Side-chain swaps in a minibinder against a calcineurin-like phosphoesterase

The starting design is a 75-residue minibinder that rests its third and fourth helices against a calcineurin-like phosphoesterase domain-containing protein from Lactobacillales.

Target sequence: MKYFIADLHFYHEAVITFSDRPFQDVTEMNKQLINNWNKVVKSPKDEVYILGDFVYRGTGEQANQILKKLRGRKYLIKGNHENYLKDEAFDSTLFEWVKDYYSFKYNKRRFVLFHYPILEWDGFYQGAIHLYGHVHNTRVAYFKDMLGATAMNVGVDMIDYKPISIDEVVQVVSQREMP

Starting design: LGFLSDENERRVRRMNPPQAVAFLRRAIARAAAQVGKGSKITAEDIDEVREYLHHHPENPAKLVALFQYMMKLAQ

On binder helix 3, Glu44, Asp45 and Glu48 form salt bridges with target Arg57, while Glu51 hydrogen-bonds to target Asn80, His81 and His134. Binder His55 lies against target Val135 and Thr138. Target Phe18 is surrounded by the binder's Tyr52 and His56 and, from helix 4, Lys62 and Tyr69. All structures and outcomes here are computed, and none has been checked by experiment.

What happens to affinity when Y69L is introduced into the binder? Predicted affinity holds steady. Leucine on helix 4 covers target Ala14 and Phe18 as tyrosine does, so the ring and hydroxyl appear dispensable. The starting design remains the running best.

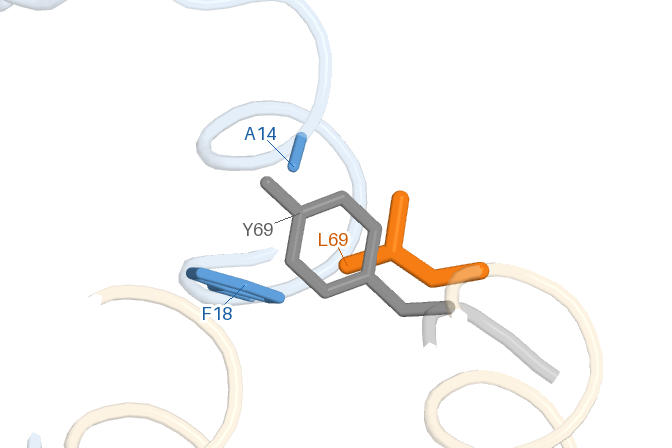
Y69L beside target Ala14 and Phe18, with the old side chain gray, the new one orange and target residues blue. The close-ups each come from a single predicted structure, whose polar contacts are dashed; some don't hold up in repeat predictions, and the text doesn't count them.

Imagine a variant that differs from the running best only by Y69A. How would its affinity compare? It is predicted to be far lower. No reliable bound arrangement emerges, but since leucine is tolerated, alanine is probably too small to cover target Ala14 and Phe18.

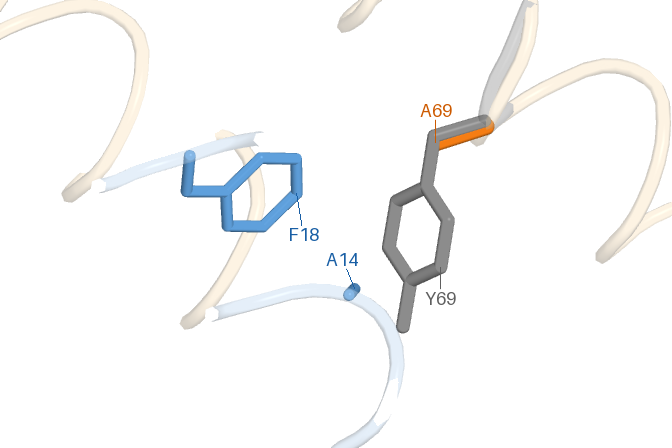
Y69A with target Ala14 and Phe18.

Does the binder attach better after K62L? No, it is modelled to attach about as before. Binder Lys62 hydrogen-bonds to the backbone of target Thr17 and Phe18 and forms a salt bridge with Asp20. Leucine trades these for nonpolar contact with Phe18, and binder Tyr52 gains a hydrogen bond to target His12, which may balance the loss.

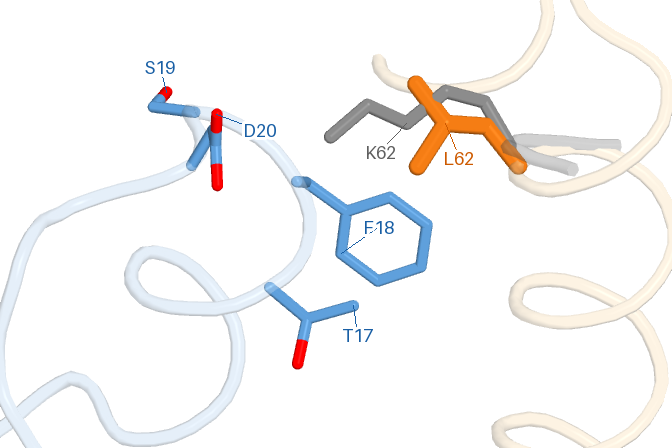
K62L with target Thr17, Phe18, Ser19 and Asp20.

What does A61K/M71K do to affinity? Computed affinity stays about level. Neither helix 4 position keeps a lasting contact with the target before or after, so the new charges seem to find no partner there.

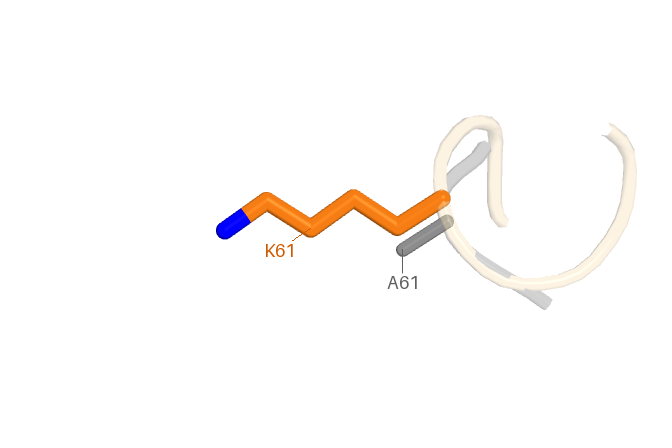
A61K, with no target residue near enough to draw.

Suppose the only difference is H54S. How would affinity compare? It is expected to be roughly unchanged. Histidine and serine alike only graze target Arg139 from helix 3, and binder His55 loses its hydrogen bond to that arginine at little apparent cost.

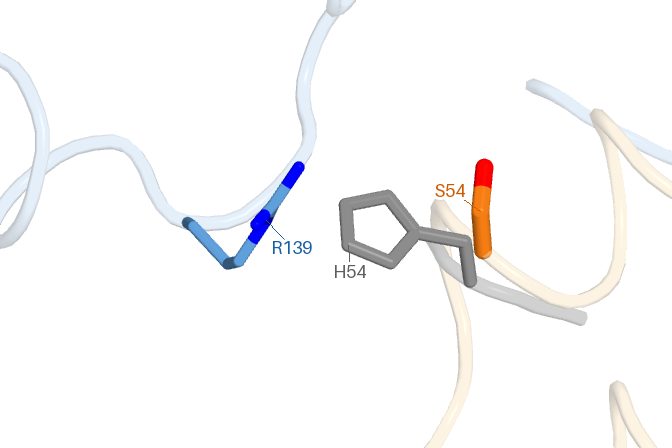
H54S with target Arg139.

Would the binder hold on better with E51R/K62S? No, it is predicted to attach far less well, and it has no dependable placement. Arginine puts a long, positive side chain where glutamate bonds to target Asn80, His81 and His134, while serine cannot keep the salt bridge to target Asp20. Either swap, or both, could be responsible.

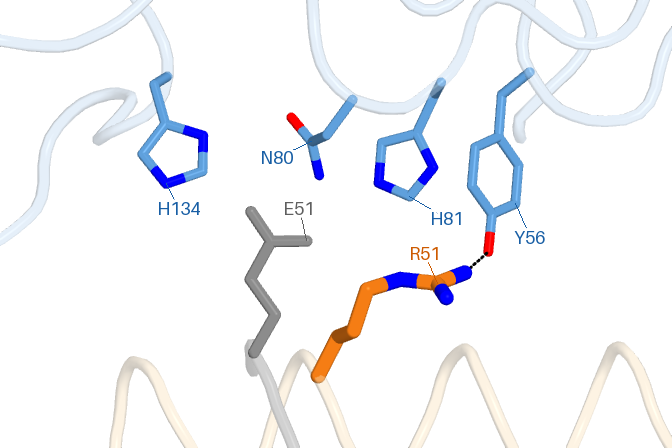
E51R with target Tyr56, Asn80, His81 and His134.

How does affinity respond to E48P? Predicted affinity falls sharply, and no convincing complex forms. Binder Glu48 hydrogen-bonds to target His12 and Tyr56 and pairs with Arg57. Proline removes that carboxylate and may also distort helix 3, since it lacks a backbone amide hydrogen.

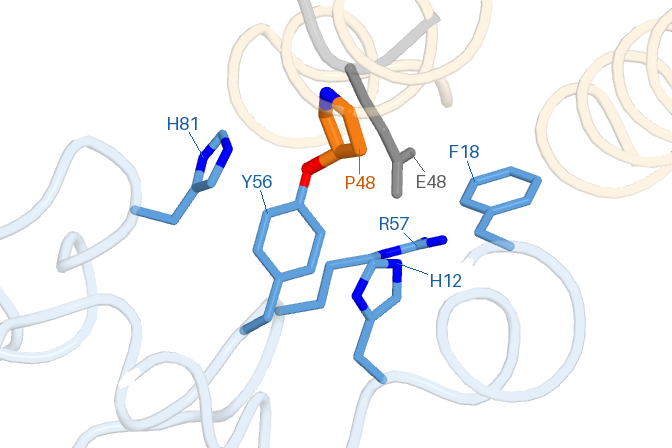
E48P with target His12, Phe18, Tyr56, Arg57 and His81.

Picture the running best with E51F alone. Where would its affinity stand? It is predicted to be higher. Glutamate's hydrogen bonds give way to a ring lying against target His134, Val135 and His136, suggesting that this loop also accepts nonpolar contact. Elsewhere, binder Ala65 now meets target Phe18. This variant becomes the running best.

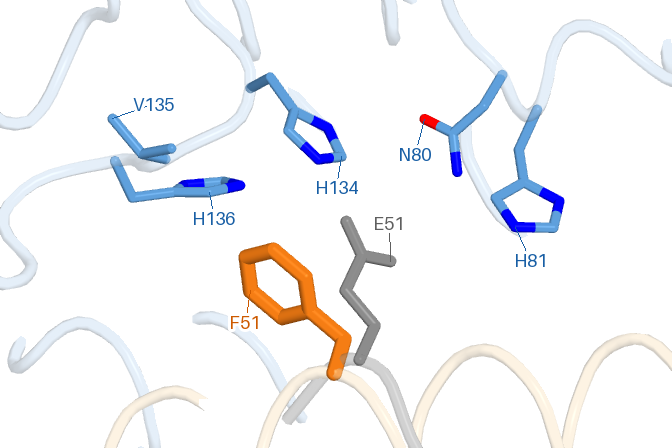
E51F with target Asn80, His81, His134, Val135 and His136.

Does adding H55M make the binder attach better? No, modelled attachment is about as before. Histidine touches and hydrogen-bonds to target Thr138, whereas methionine rests against target Val135 and Thr138 without that bond. The trade looks even, and the swap is not kept.

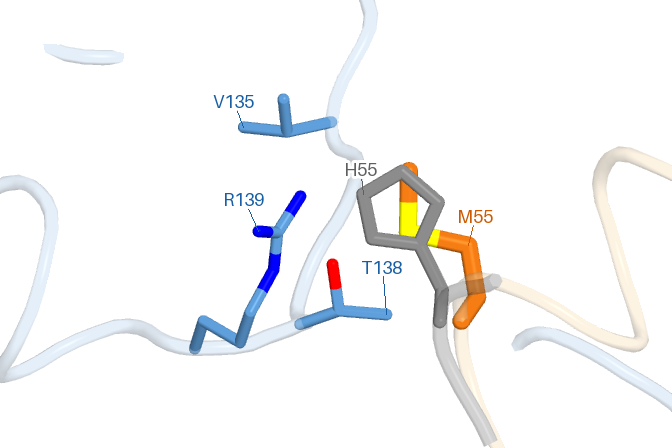
H55M with target Val135, Thr138 and Arg139.

What happens to affinity with Y52L? Computed affinity falls. Leucine on helix 3 still touches target Phe18, but binder Tyr69 no longer does. The larger tyrosine may help organize the side chains around that ring.

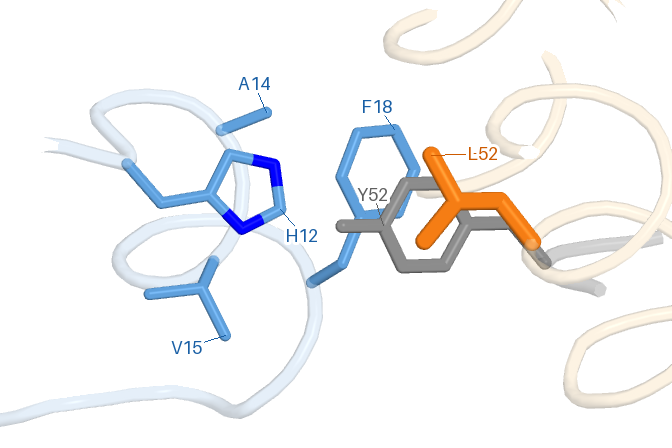
Y52L with target His12, Ala14, Val15 and Phe18.

Imagine Y52L/L66S instead. How would it compare with the running best? Its predicted affinity is lower. Binder Leu52 retains contact with target Phe18, but serine on helix 4 hardly reaches the ring that Leu66 lies against. Binder His56 and Ala65 also lose contacts with Phe18. This fits a looser pocket, though Y52L is unfavorable alone and the share due to L66S is unclear.

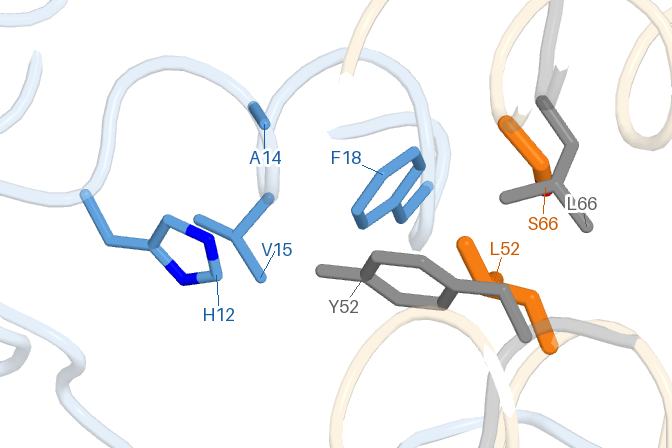
Y52L/L66S with target His12, Ala14, Val15 and Phe18.

Can you say whether the binder attaches better after F51E/P57A? Yes, it is predicted to attach better, and both swaps are carried forward. Position 51 gives up its packing on target His134, Val135 and His136 and again hydrogen-bonds to Asn80 and His81. Binder Glu44 gains a salt bridge to target Arg57, and binder Tyr52 a hydrogen bond to target His12.

With Glu51 restored, this variant differs from the start only by P57A, so its advantage over the start belongs to that swap. Neither proline nor alanine at this loop position has a stable target contact, so the effect is presumably indirect, perhaps a freer loop letting the helices settle.

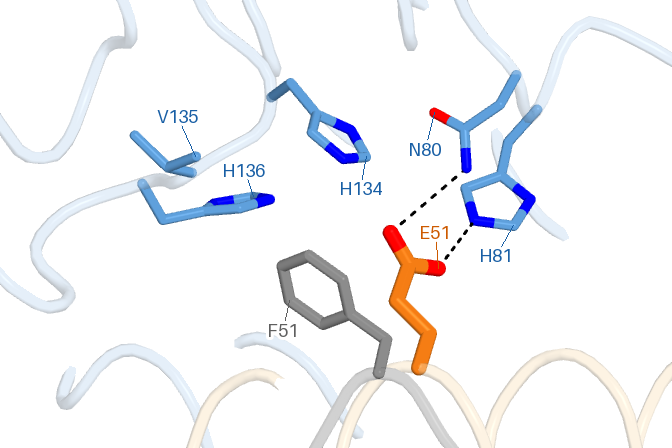
F51E with target Asn80, His81, His134, Val135 and His136.

What becomes of affinity with E48Q/K62F? Predicted affinity drops steeply, leaving no trustworthy bound structure. Glutamine lacks the charge that pairs with target Arg57, and phenylalanine lacks the one that pairs with target Asp20. Both losses are plausible causes, and this variant cannot separate them.

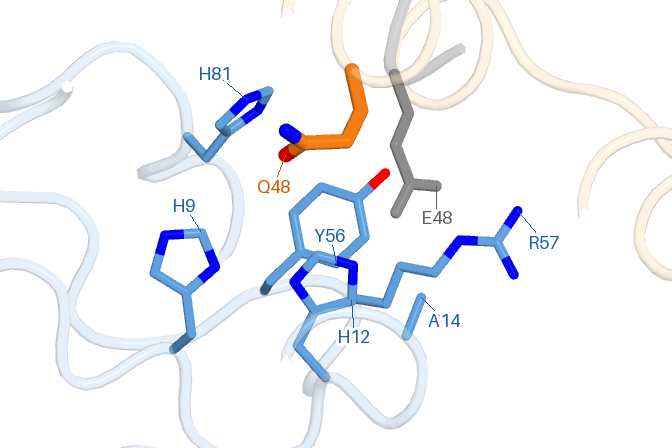
E48Q with target His9, His12, Ala14, Tyr56, Arg57 and His81.

Consider the running best with only K62H. How would its affinity compare? It is computed to be far lower. Histidine hydrogen-bonds to target Asp20 but loses lysine's salt bridge there, its bond to the Thr17 backbone and its contact with Phe18. Leucine is tolerated in the starting design, so charge alone is an unlikely explanation. Histidine may supply neither lysine's reach nor leucine's packing.

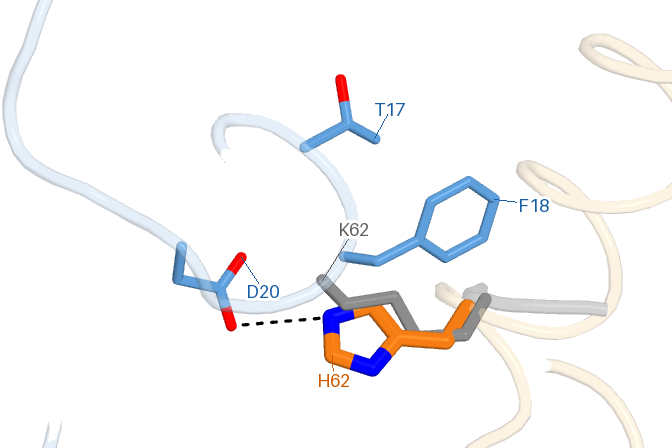
K62H with target Thr17, Phe18 and Asp20.

Does the present running best attach better with H55M? Yes, modelled attachment improves, and the swap is kept. Both histidine and methionine now lie against target His134, and binder Tyr52 loses its bond to target His12, so the contacts do not explain the gain. The same swap is neutral alongside binder Phe51 and Pro57, which suggests that the flexible methionine's fit depends on its surroundings.

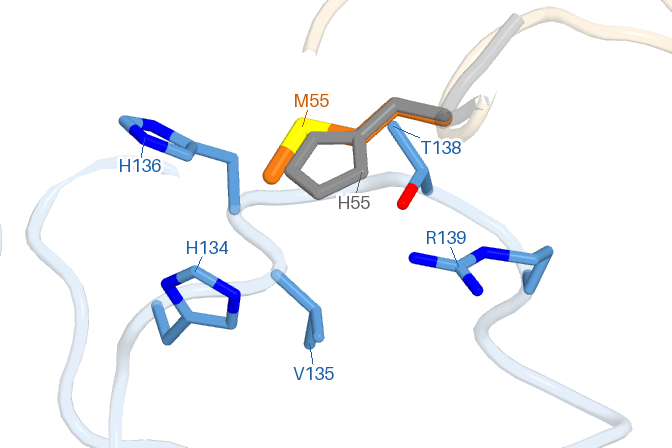
H55M with target His134, Val135, His136, Thr138 and Arg139.

What happens to affinity when A43E is introduced? Predicted affinity holds steady, and the running best stands. This helix 3 position has no persistent target contact as alanine or glutamate, so merely being next to the acidic cluster seems to add nothing.

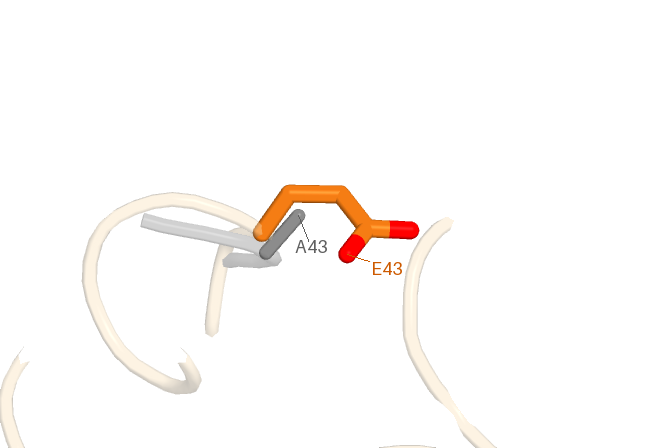
A43E, with no target residue near enough to draw.

The best design overall is the start with H55M/P57A. It is predicted to bind far better than the start, with a confidently modelled interface.

Final design: LGFLSDENERRVRRMNPPQAVAFLRRAIARAAAQVGKGSKITAEDIDEVREYLHMHAENPAKLVALFQYMMKLAQ

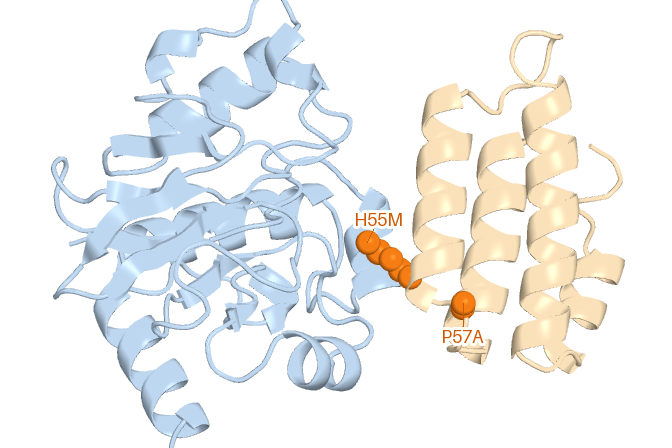
The final complex, with the target pale blue, the binder pale orange and the side chains changed by H55M/P57A as orange spheres.

The predictions favor a binder that offers acidic side chains at 44, 45 and 48 to target Arg57 and encloses target Phe18 with Tyr52, His56, Lys62, Ala65, Leu66 and Tyr69. Position 69 appears to need nonpolar bulk, from tyrosine or leucine. Position 62 suits lysine, which reaches target Asp20, though leucine serves in the starting design. Position 51 can use glutamate for hydrogen bonds or phenylalanine for packing, and the best combination sets Glu51 with methionine at 55 and alanine in the loop at 57.

The predictions disfavor alanine at 69, leucine at 52, histidine at 62 and proline at 48, along with the pairs E51R/K62S and E48Q/K62F. Charges added away from the interface, at 43, 61 or 71, bring no expected gain.